A nanobody against a Halopseudomonas DUF2218 protein

The surface we are looking at belongs to a DUF2218 domain-containing protein from Halopseudomonas. The nanobody covers a helix rich in basic residues and histidines, a neighbouring strand, and the end of another helix.

Target: MPQSNATVQTLHGSAYISRLCKHWSHRFDVTLTADEGRIDFGDSKHCVLQALPDGISMEIHAPDQESLESLERVVVDHLLRMAKHDKPSDAVWTRR

Starting nanobody: QVQLVESGGGLVQAGGSLRLSCAASGSISGFNSFGWYRQAPGKERELVAAIDSDGYTDYADSVKGRFTISRDNAKNTVYLQMNSLKPEDTAVYYCNFINFVLLGGRYVLTKYWGKGTPVTVSS

Backbone model:
């Protein structure tokens, strides 16, 4: 199964993760801890976000490369909407 | 532990407007989200709009530009302003509330549903 990973730099990782999961809680099945969020998009697609001291680690799974690339864009776009205090760095995705 | 009271439904002619309300009471956390869903006869229930405690909104494509969701945090009340109504908007509309409570390092998400309020749009 195609997988992609990225890290963005921010000092507000836990806050942005929790806001994103709350925002999507009506559309998708979400699981949330203080430092980690998981979003199940259905159709064998999901994302795990982990708060780091200076960023957010993201891991995306999708059934094919086209879906993976689309999900990369959707996740980053919505994550950036949650940013109120800083501008997180650009995500550089590494596919596996 | 959370009760929802819906109001505002009814019969309206196409092109008309209705405003739905849903008031939440009980053990409400500051980290929460409201949604409006609808279900027409013979169809699956679908998300219409959502608004969270930070004010972020989400809309179904079919209602964008016609419906506006808003909330009054002091009253724990969500509103759905439905303008330019069409016969295909006919459905039972359900208020949904998601309460996020942090327990033992994990958020427990408890979902509450209203009883539903019928909306009929005549052509």
């Amino acid at each position: 199964m195609p997988q992609s990973n990225a890290t963005v730099q921010t000092l507000h990782g836990s806050a942005y993760i929790s806001r994103l999961c709350k925002h999507w809680s009506h559309r998708f099945d979400v699981t949330l801890t203080a430092d980690e969020g998981r979003i199940d998009f259905g159709d064998s697609k999901h994302c795990v976000l982990q708060a780091l001291p200076d960023g957010i680690s993201m891991e995306i799974h999708a059934p094919d490369q086209e879906s993976l690339e689309s999900l990369e864009r959707v996740v980053v776009d919505h994550l950036l909407r949650m940013a109120k205090h800083d501008k997180p760095s650009d995500a550089v995705w590494t596919r596996r | 532990q959370v009760q929802l009271v819906e109001s505002g439904g009814g019969l309206v002619q196409a092109g008309g407007s209705l405003r739905l309300s849903c008031a939440a009471s009980g053990s409400i956390s500051g980290f929460n989200s409201f949604g409006w869903y609808r279900q027409a006869p013979g169809k699956e229930r679908e998300l219409v709009a959502a608004i969270d405690s930070d004010g972020y909104t989400d809309y179904a494509d079919s209602v964008k530009g016609r419906f506006t969701i808003s909330r009054d945090n002091a009253k724990n009340t969500v509103y759905l302003q439905m303008n330019s109504l069409k016969p295909e908007d006919t459905a039972v509309y359900y208020c949904n509330f998601i309460n996020f409570v942090l327990l033992g390092g994990r958020y427990v998400l408890t979902k509450y549903w209203g009883k539903g309020t019928p909306v009929t749009v005549s052509s």

That main target helix carries Arg19, Lys22, His23, Ser25, His26 and Arg27. The strand offers Val30 and Leu32, and the other helix Arg81 and Met82. Numbering runs sequentially along each chain, without an antibody scheme.

Every structure and outcome here comes from computation, and no affinity is measured. Each mutation is in the binder, and each mutant is built on and compared with the baseline, the best design so far.

1. Once p.Asp52Tyr/p.Asp58Gln/p.Asn96Leu is adopted, the binder is predicted to bind far more loosely. The model cannot place it reliably. In the baseline, Asp52 lies against target Lys22, Asp58 forms a salt bridge with target Arg27, and Asn96 hydrogen-bonds to target His26. Added bulk, lost charge or lost polarity could each be responsible.

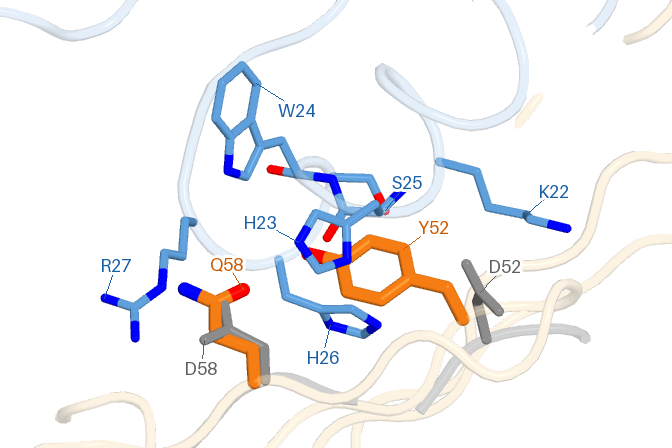
p.Asp52Tyr/p.Asp58Gln overlaid on the baseline pose near target Lys22 to Arg27, with old side chains gray, new ones orange and target residues blue. The close-ups each come from a single predicted structure, whose polar contacts are dashed; the text goes by what most predictions agree on, which may be fewer bonds.

2. In the p.Phe34Asn mutant, predicted recognition of the target is poorer. The backbone hydrogen bond from this CDR1 position to target His26 fades to a glancing contact, although framework Tyr37 gains a bond to that histidine. Since Phe34 binds through its backbone, its hydrophobic side chain may serve to support the binder's own structure.

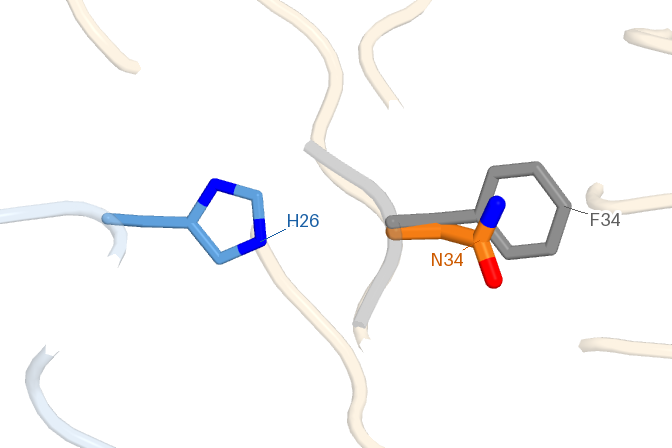
p.Phe34Asn beside target His26.

3. The p.Asp52Thr mutant's modelled grip is tighter than before, and it becomes the baseline. Asp52 rested against target Lys22, whereas the threonine only brushes Lys22 and His23. Its CDR2 neighbours rearrange: Ser53 and Asp54 release Lys22, while Asp54 and Tyr56 engage target His23. Tyr37 also gains a bond to target His26, and Phe31 leaves target Ser18. A small neutral residue may let the loop settle better, even beside a lysine.

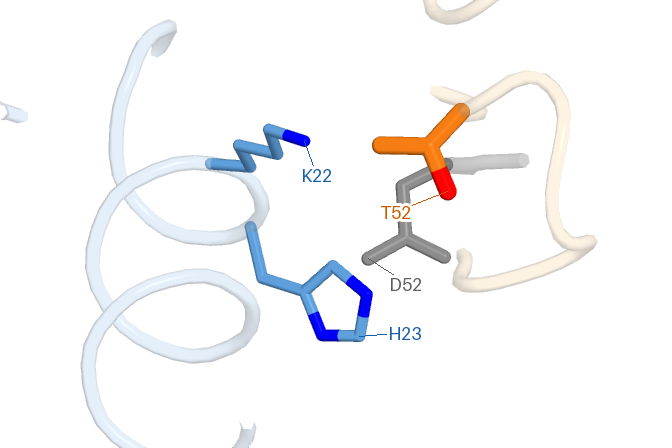
p.Asp52Thr with target Lys22 and His23.

4. With p.Phe31Leu/p.Ser33Thr/p.Phe34Glu, predicted binding is much looser. Leu31 still leans on target Lys22, and Thr33 keeps the hydrogen bond to target His26, but Glu34 loses the backbone bond to that histidine. CDR2 also shifts away from target His23. A charge replacing the hydrophobic Phe34 is a plausible culprit, though it is not tested alone.

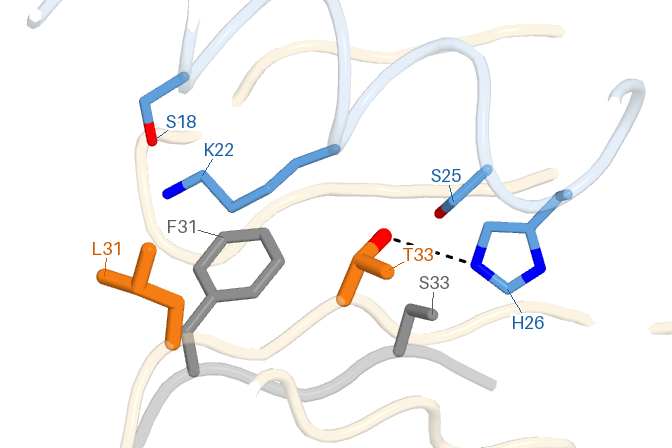
p.Phe31Leu/p.Ser33Thr near target Ser18, Lys22, Ser25 and His26.

5. For p.Ser53Asn, computed recognition is poorer. Neither the serine nor the slightly longer asparagine makes a lasting contact with the target in this CDR2, so the contacts leave the decline unexplained.

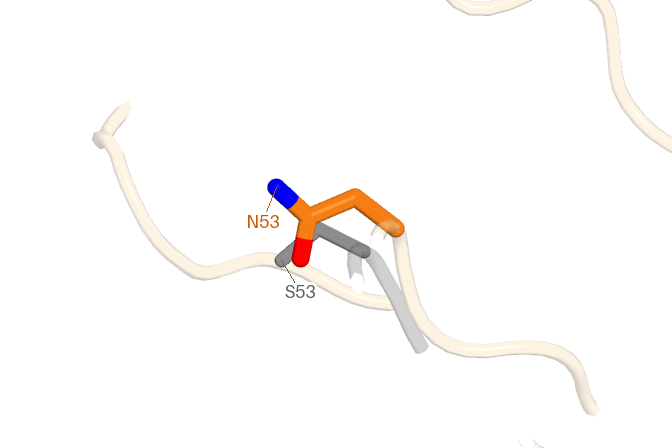
p.Ser53Asn, with no target residue close enough to draw.

6. The p.Ala50Asn/p.Ile98Val/p.Leu109Asp mutant's predicted grip is far looser, with no dependable binding arrangement. In the baseline, Ala50 and Ile98 both touch target His26, Ile98 also meets target Ser25, and Leu109 grazes target Ser25 and Val30. Making these nonpolar residues polar, shorter or charged may spoil the fit, but we cannot separate their effects.

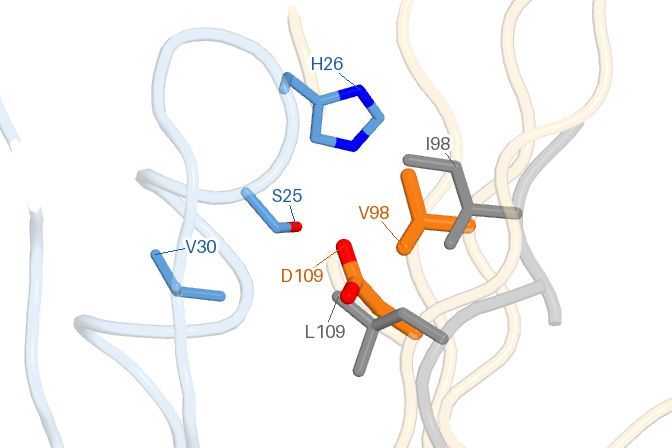
p.Ile98Val/p.Leu109Asp near target Ser25, His26 and Val30.

7. Once we introduce p.Asp54Gln/p.Tyr56Gln/p.Tyr59Phe, the binder is expected to hold much more loosely. Asp54 and Tyr56 both contacted target His23; now Gln54 hydrogen-bonds to target Lys22 and Gln56 lies against target Met82. Phe59 preserves the backbone bond to target Arg27. The new contacts apparently do not compensate, perhaps because CDR2 has lost an acid facing a basic helix.

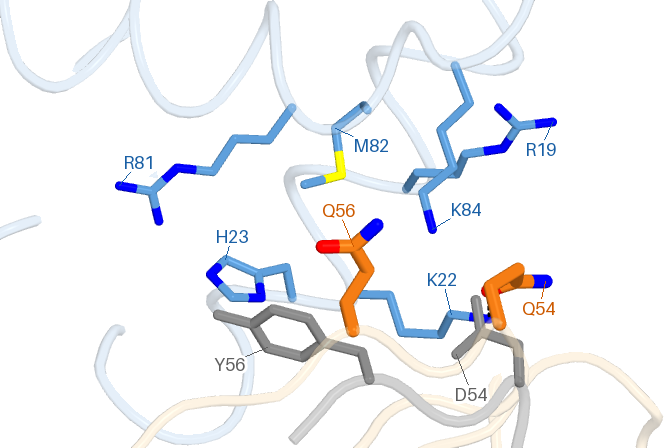
p.Asp54Gln/p.Tyr56Gln among target Arg19, Lys22, His23, Arg81, Met82 and Lys84.

8. In the p.Asp54Asn mutant, predicted recognition is far poorer. Asp54 hydrogen-bonded to target His23, and with asparagine the complex no longer has a convincing pose. This is a clean comparison, since the shape hardly changes while the charge disappears. We can infer that the carboxylate matters near target Arg19 and Lys22.

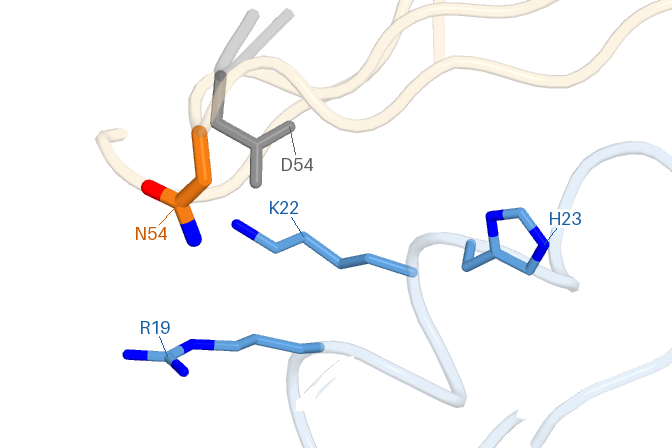
p.Asp54Asn near target Arg19, Lys22 and His23.

9. The p.Phe31Trp mutant's computed grip is far looser than before. Both rings rest against target Lys22, so the contacts do not account for the drop. The larger indole may simply be difficult to accommodate in CDR1.

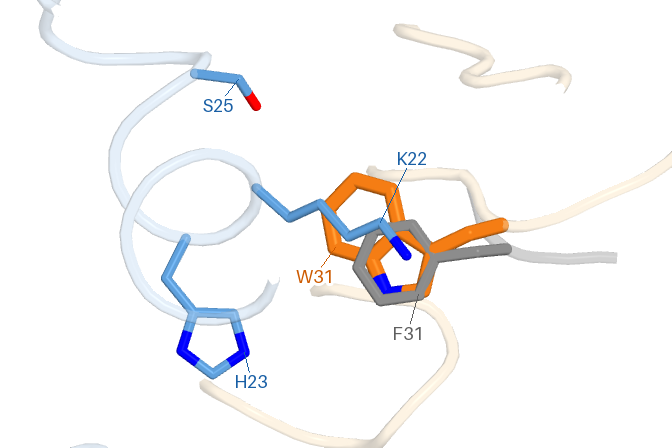
p.Phe31Trp near target Lys22, His23 and Ser25.

10. With p.Arg106Tyr, the binder is predicted to bind more loosely. In CDR3, Arg106 only skimmed target Thr31, Leu32 and Thr33. The tyrosine settles against Thr33, binder Gly105 gains a backbone bond to target Ala34, and Asn96 draws against target His26. These gains do not explain the result, and they caution us against equating more contact with a better design.

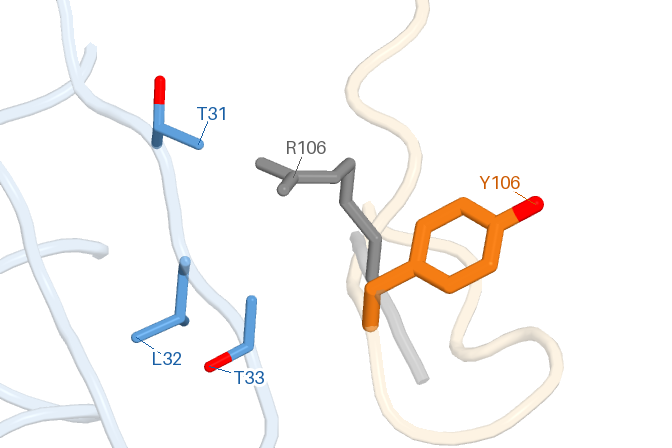
p.Arg106Tyr beside target Thr31, Leu32 and Thr33.

11. In the p.Phe31Asn/p.Tyr56Leu/p.Val108Ile mutant, predicted recognition is essentially intact, and the baseline stays. Asn31 keeps the contact with target Lys22 and adds a hydrogen bond. Leu56 meets target Met82 instead of His23, while position 108 remains off the interface. Asp54 trades its bond with target His23 for a salt bridge to Lys22. In this combination, neither aromatic ring appears essential.

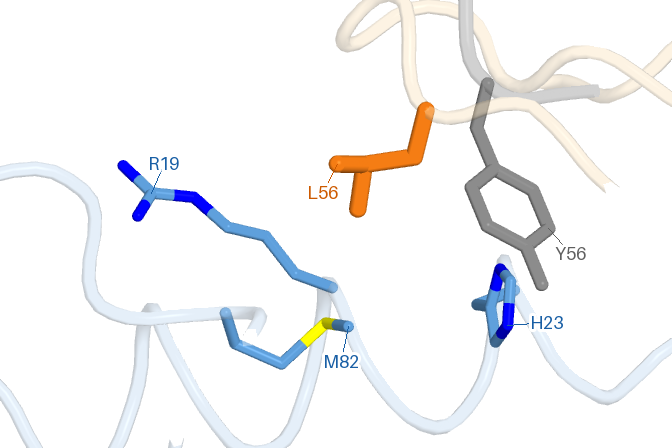
p.Tyr56Leu near target Arg19, His23 and Met82.

12. The p.Ser33Val/p.Phe34Met/p.Tyr56Ile mutant's modelled grip is much looser. Valine lacks the hydroxyl with which Ser33 can bond to target His26, and Met34 makes no stable target contact. Ile56 maintains contact with target His23. Tyr37 and Asn96 also lose hydrogen bonds to His26, although Asp58 gains one. Disruption around this histidine is a likely explanation, without singling out one mutation.

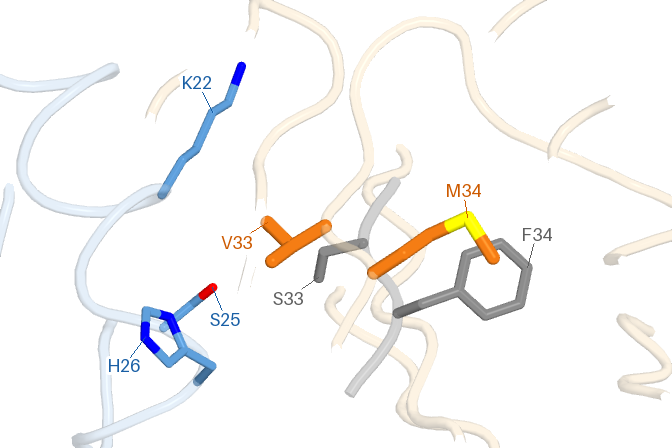
p.Ser33Val/p.Phe34Met near target Lys22, Ser25 and His26.

13. Once p.Asp58Ser/p.Tyr107Asn/p.Lys111Tyr is in place, predicted binding is far looser, and the binder's position becomes uncertain. Serine cannot reproduce the salt bridge from Asp58 to target Arg27. Asparagine removes the Tyr107 ring that lay against target Lys22 and Leu32, while Lys111 had only fleeting contact with the target. Either of the first two changes could be costly.

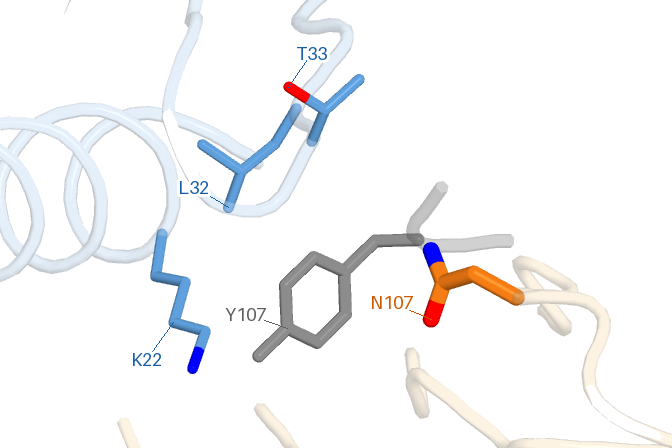
p.Tyr107Asn overlaid on the baseline pose near target Lys22, Leu32 and Thr33.

14. For p.Ser53Asn/p.Tyr56Ile/p.Leu109Ile, computed recognition is better, and all three mutations enter the baseline. Position 53, previously out of contact, now hydrogen-bonds to target Lys22. Ile56 reaches target Met82 as well as His23, and Ile109 fits against target Val30, which leucine only grazed. Asp54 exchanges its bond to target His23 for a salt bridge with Arg19. Closer nonpolar packing may help, but the credit is shared. Recall that Asn53 alone was unfavorable, so context seems to matter.

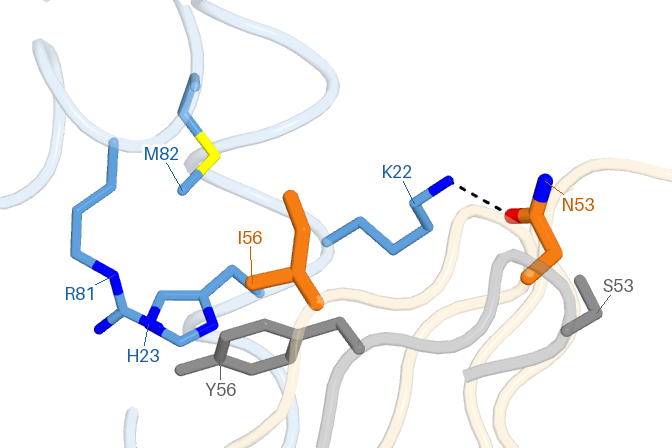
p.Ser53Asn/p.Tyr56Ile among target Lys22, His23, Arg81 and Met82.

15. The p.Ser33Thr/p.Asn96Glu/p.Phe100Tyr mutant's predicted grip is far looser, and no trustworthy pose emerges. Ser33 and Asn96 both hydrogen-bonded to target His26, while Phe100 covered target Lys22 and Ser25. Thr33 retained its bond in mutant 4, so we might suspect the longer, charged Glu96 or the added hydroxyl of Tyr100, though neither is isolated.

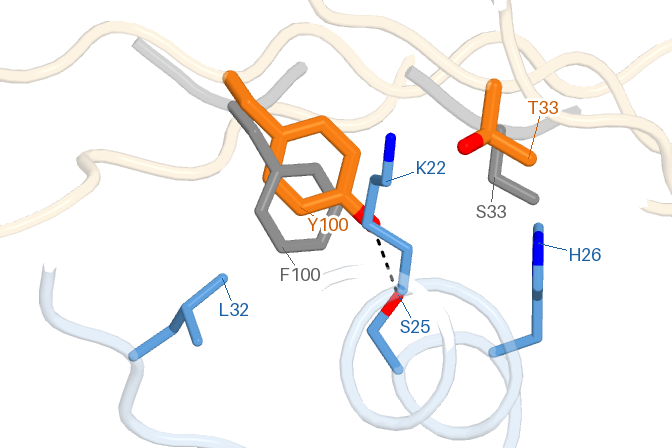
p.Ser33Thr/p.Phe100Tyr near target Lys22, Ser25, His26 and Leu32.

16. With p.Gly30Ser/p.Phe34Met/p.Val108Ile, the binder is predicted to bind more tightly, and this set becomes the baseline. Positions 30 and 108 have no lasting target contact before or after. Met34 gives up the backbone bond to target His26, while Asp58 gains packing against target Arg27. That backbone bond is therefore dispensable here. Methionine may preserve hydrophobic support that Asn34 and Glu34 lacked, but the contacts do not reveal which mutation helps.

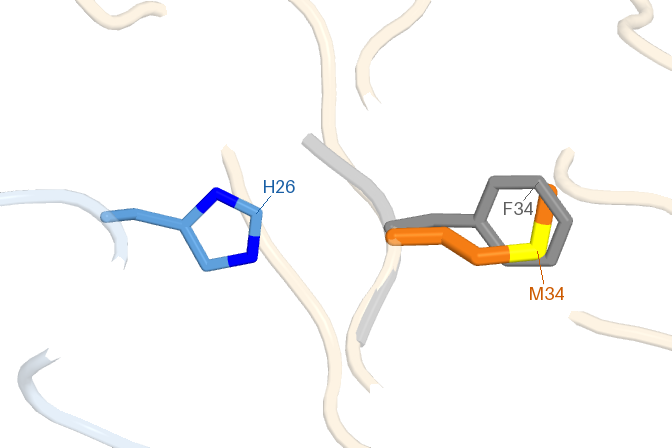
p.Phe34Met beside target His26.

17. In the p.Asn32Leu mutant, modelled recognition is far poorer. Leucine presses against target Lys22, which asparagine hardly reached. Meanwhile, Asp54 loses its salt bridge to that lysine, Phe31 leaves target Ser18, and Thr57 loses its backbone bond to target Arg81. The new nonpolar contact in CDR1 seems to come at the expense of the surrounding network.

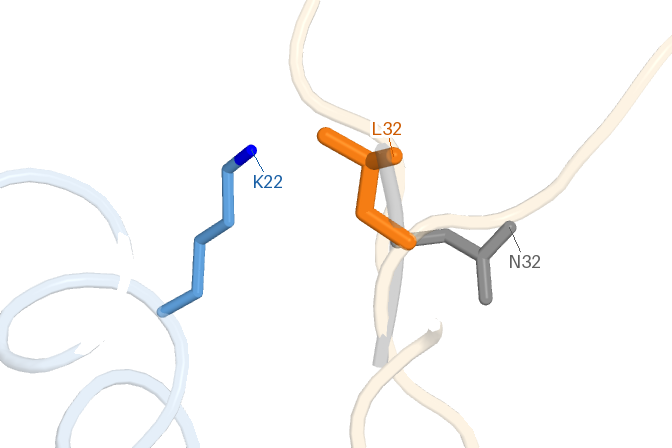
p.Asn32Leu beside target Lys22.

18. The p.Tyr107Leu mutant's expected grip is much looser, and the model finds no clear placement for it. Tyr107 lay along target Leu32 and Thr33 and formed a backbone-to-backbone hydrogen bond with Leu32. Leucine offers the same backbone atoms, so the tyrosine side chain probably helps hold CDR3 against the strand.

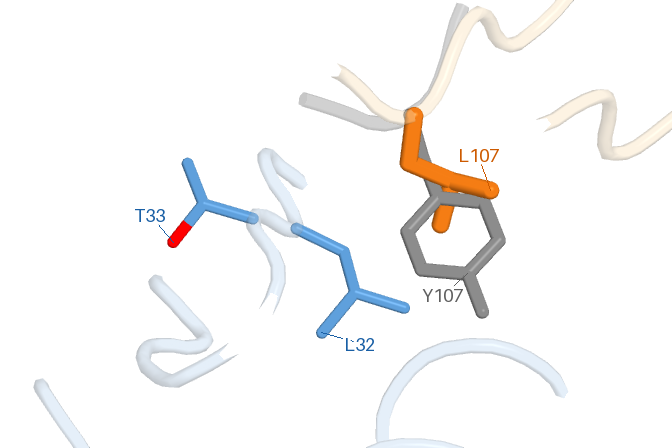
p.Tyr107Leu near target Leu32 and Thr33.

19. Once p.Gly35Asp/p.Asp54Ser/p.Tyr59Asp is adopted, predicted binding is far looser, with the pose unresolved. Gly35 sat just within reach of target His26, Asp54 formed salt bridges with target Arg19 and Lys22, and Tyr59 bonded to target Arg27 through its backbone. The result agrees with the other Asp54 replacements, although the new acids could also disturb the fit.

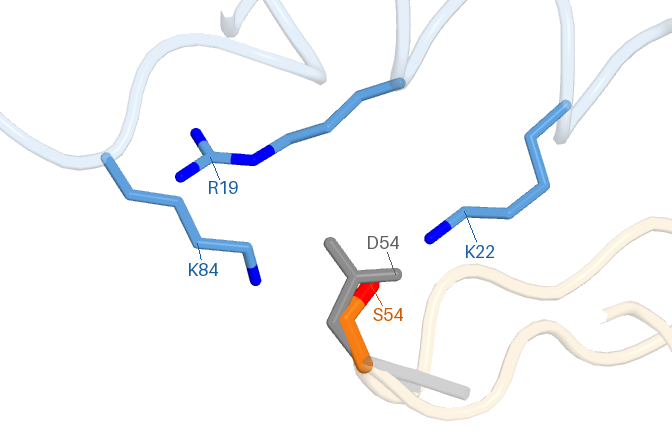
p.Asp54Ser overlaid on the baseline pose near target Arg19, Lys22 and Lys84.

The best design is thus mutant 16, carrying p.Gly30Ser/p.Phe34Met/p.Asp52Thr/p.Ser53Asn/p.Tyr56Ile/p.Val108Ile/p.Leu109Ile. It has a confidently modelled interface and is predicted to bind far better than the starting nanobody.

Final nanobody: QVQLVESGGGLVQAGGSLRLSCAASGSISSFNSMGWYRQAPGKERELVAAITNDGITDYADSVKGRFTISRDNAKNTVYLQMNSLKPEDTAVYYCNFINFVLLGGRYIITKYWGKGTPVTVSS

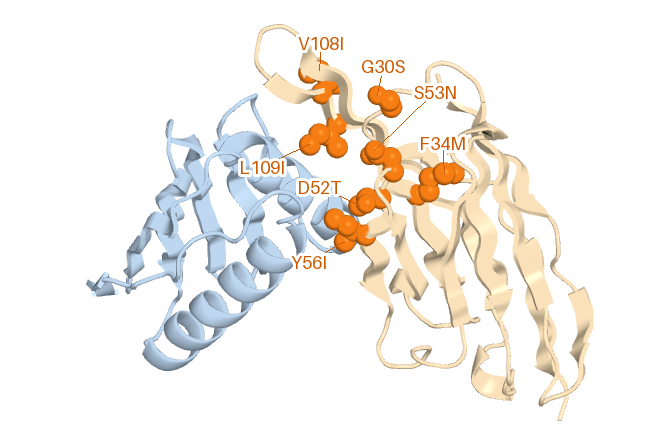
The whole final complex, with the target pale blue, the binder pale orange and side chains that differ from the start as orange spheres.

So what does this target want? The predictions favor a binder that surrounds target His26, with hydrogen bonds from Ser33, Tyr37 and Asn96 and nonpolar contact from Leu47, Ala50 and Ile98. They favor well-placed acids: Asp54 facing target Arg19 and Lys22 and, on less direct evidence, Asp58 facing target Arg27. Binder position 52 does better with a small, neutral threonine.

Along the target strand, the predictions favor Tyr107 against Leu32 and Thr33, with binder Phe100 bridging to the helix. Ile56 against target His23 and Met82, Ile109 against target Val30, and a hydrophobic residue at binder position 34 also suit the models, although the gains involving them come only in combinations.

The changes to avoid, by these predictions, are neutralizing Asp54, replacing the Tyr107 ring, and introducing Trp31, Leu32, Asn34 or Tyr106 into the binder. An added contact appears worthwhile only when the rest of the interface can accommodate it.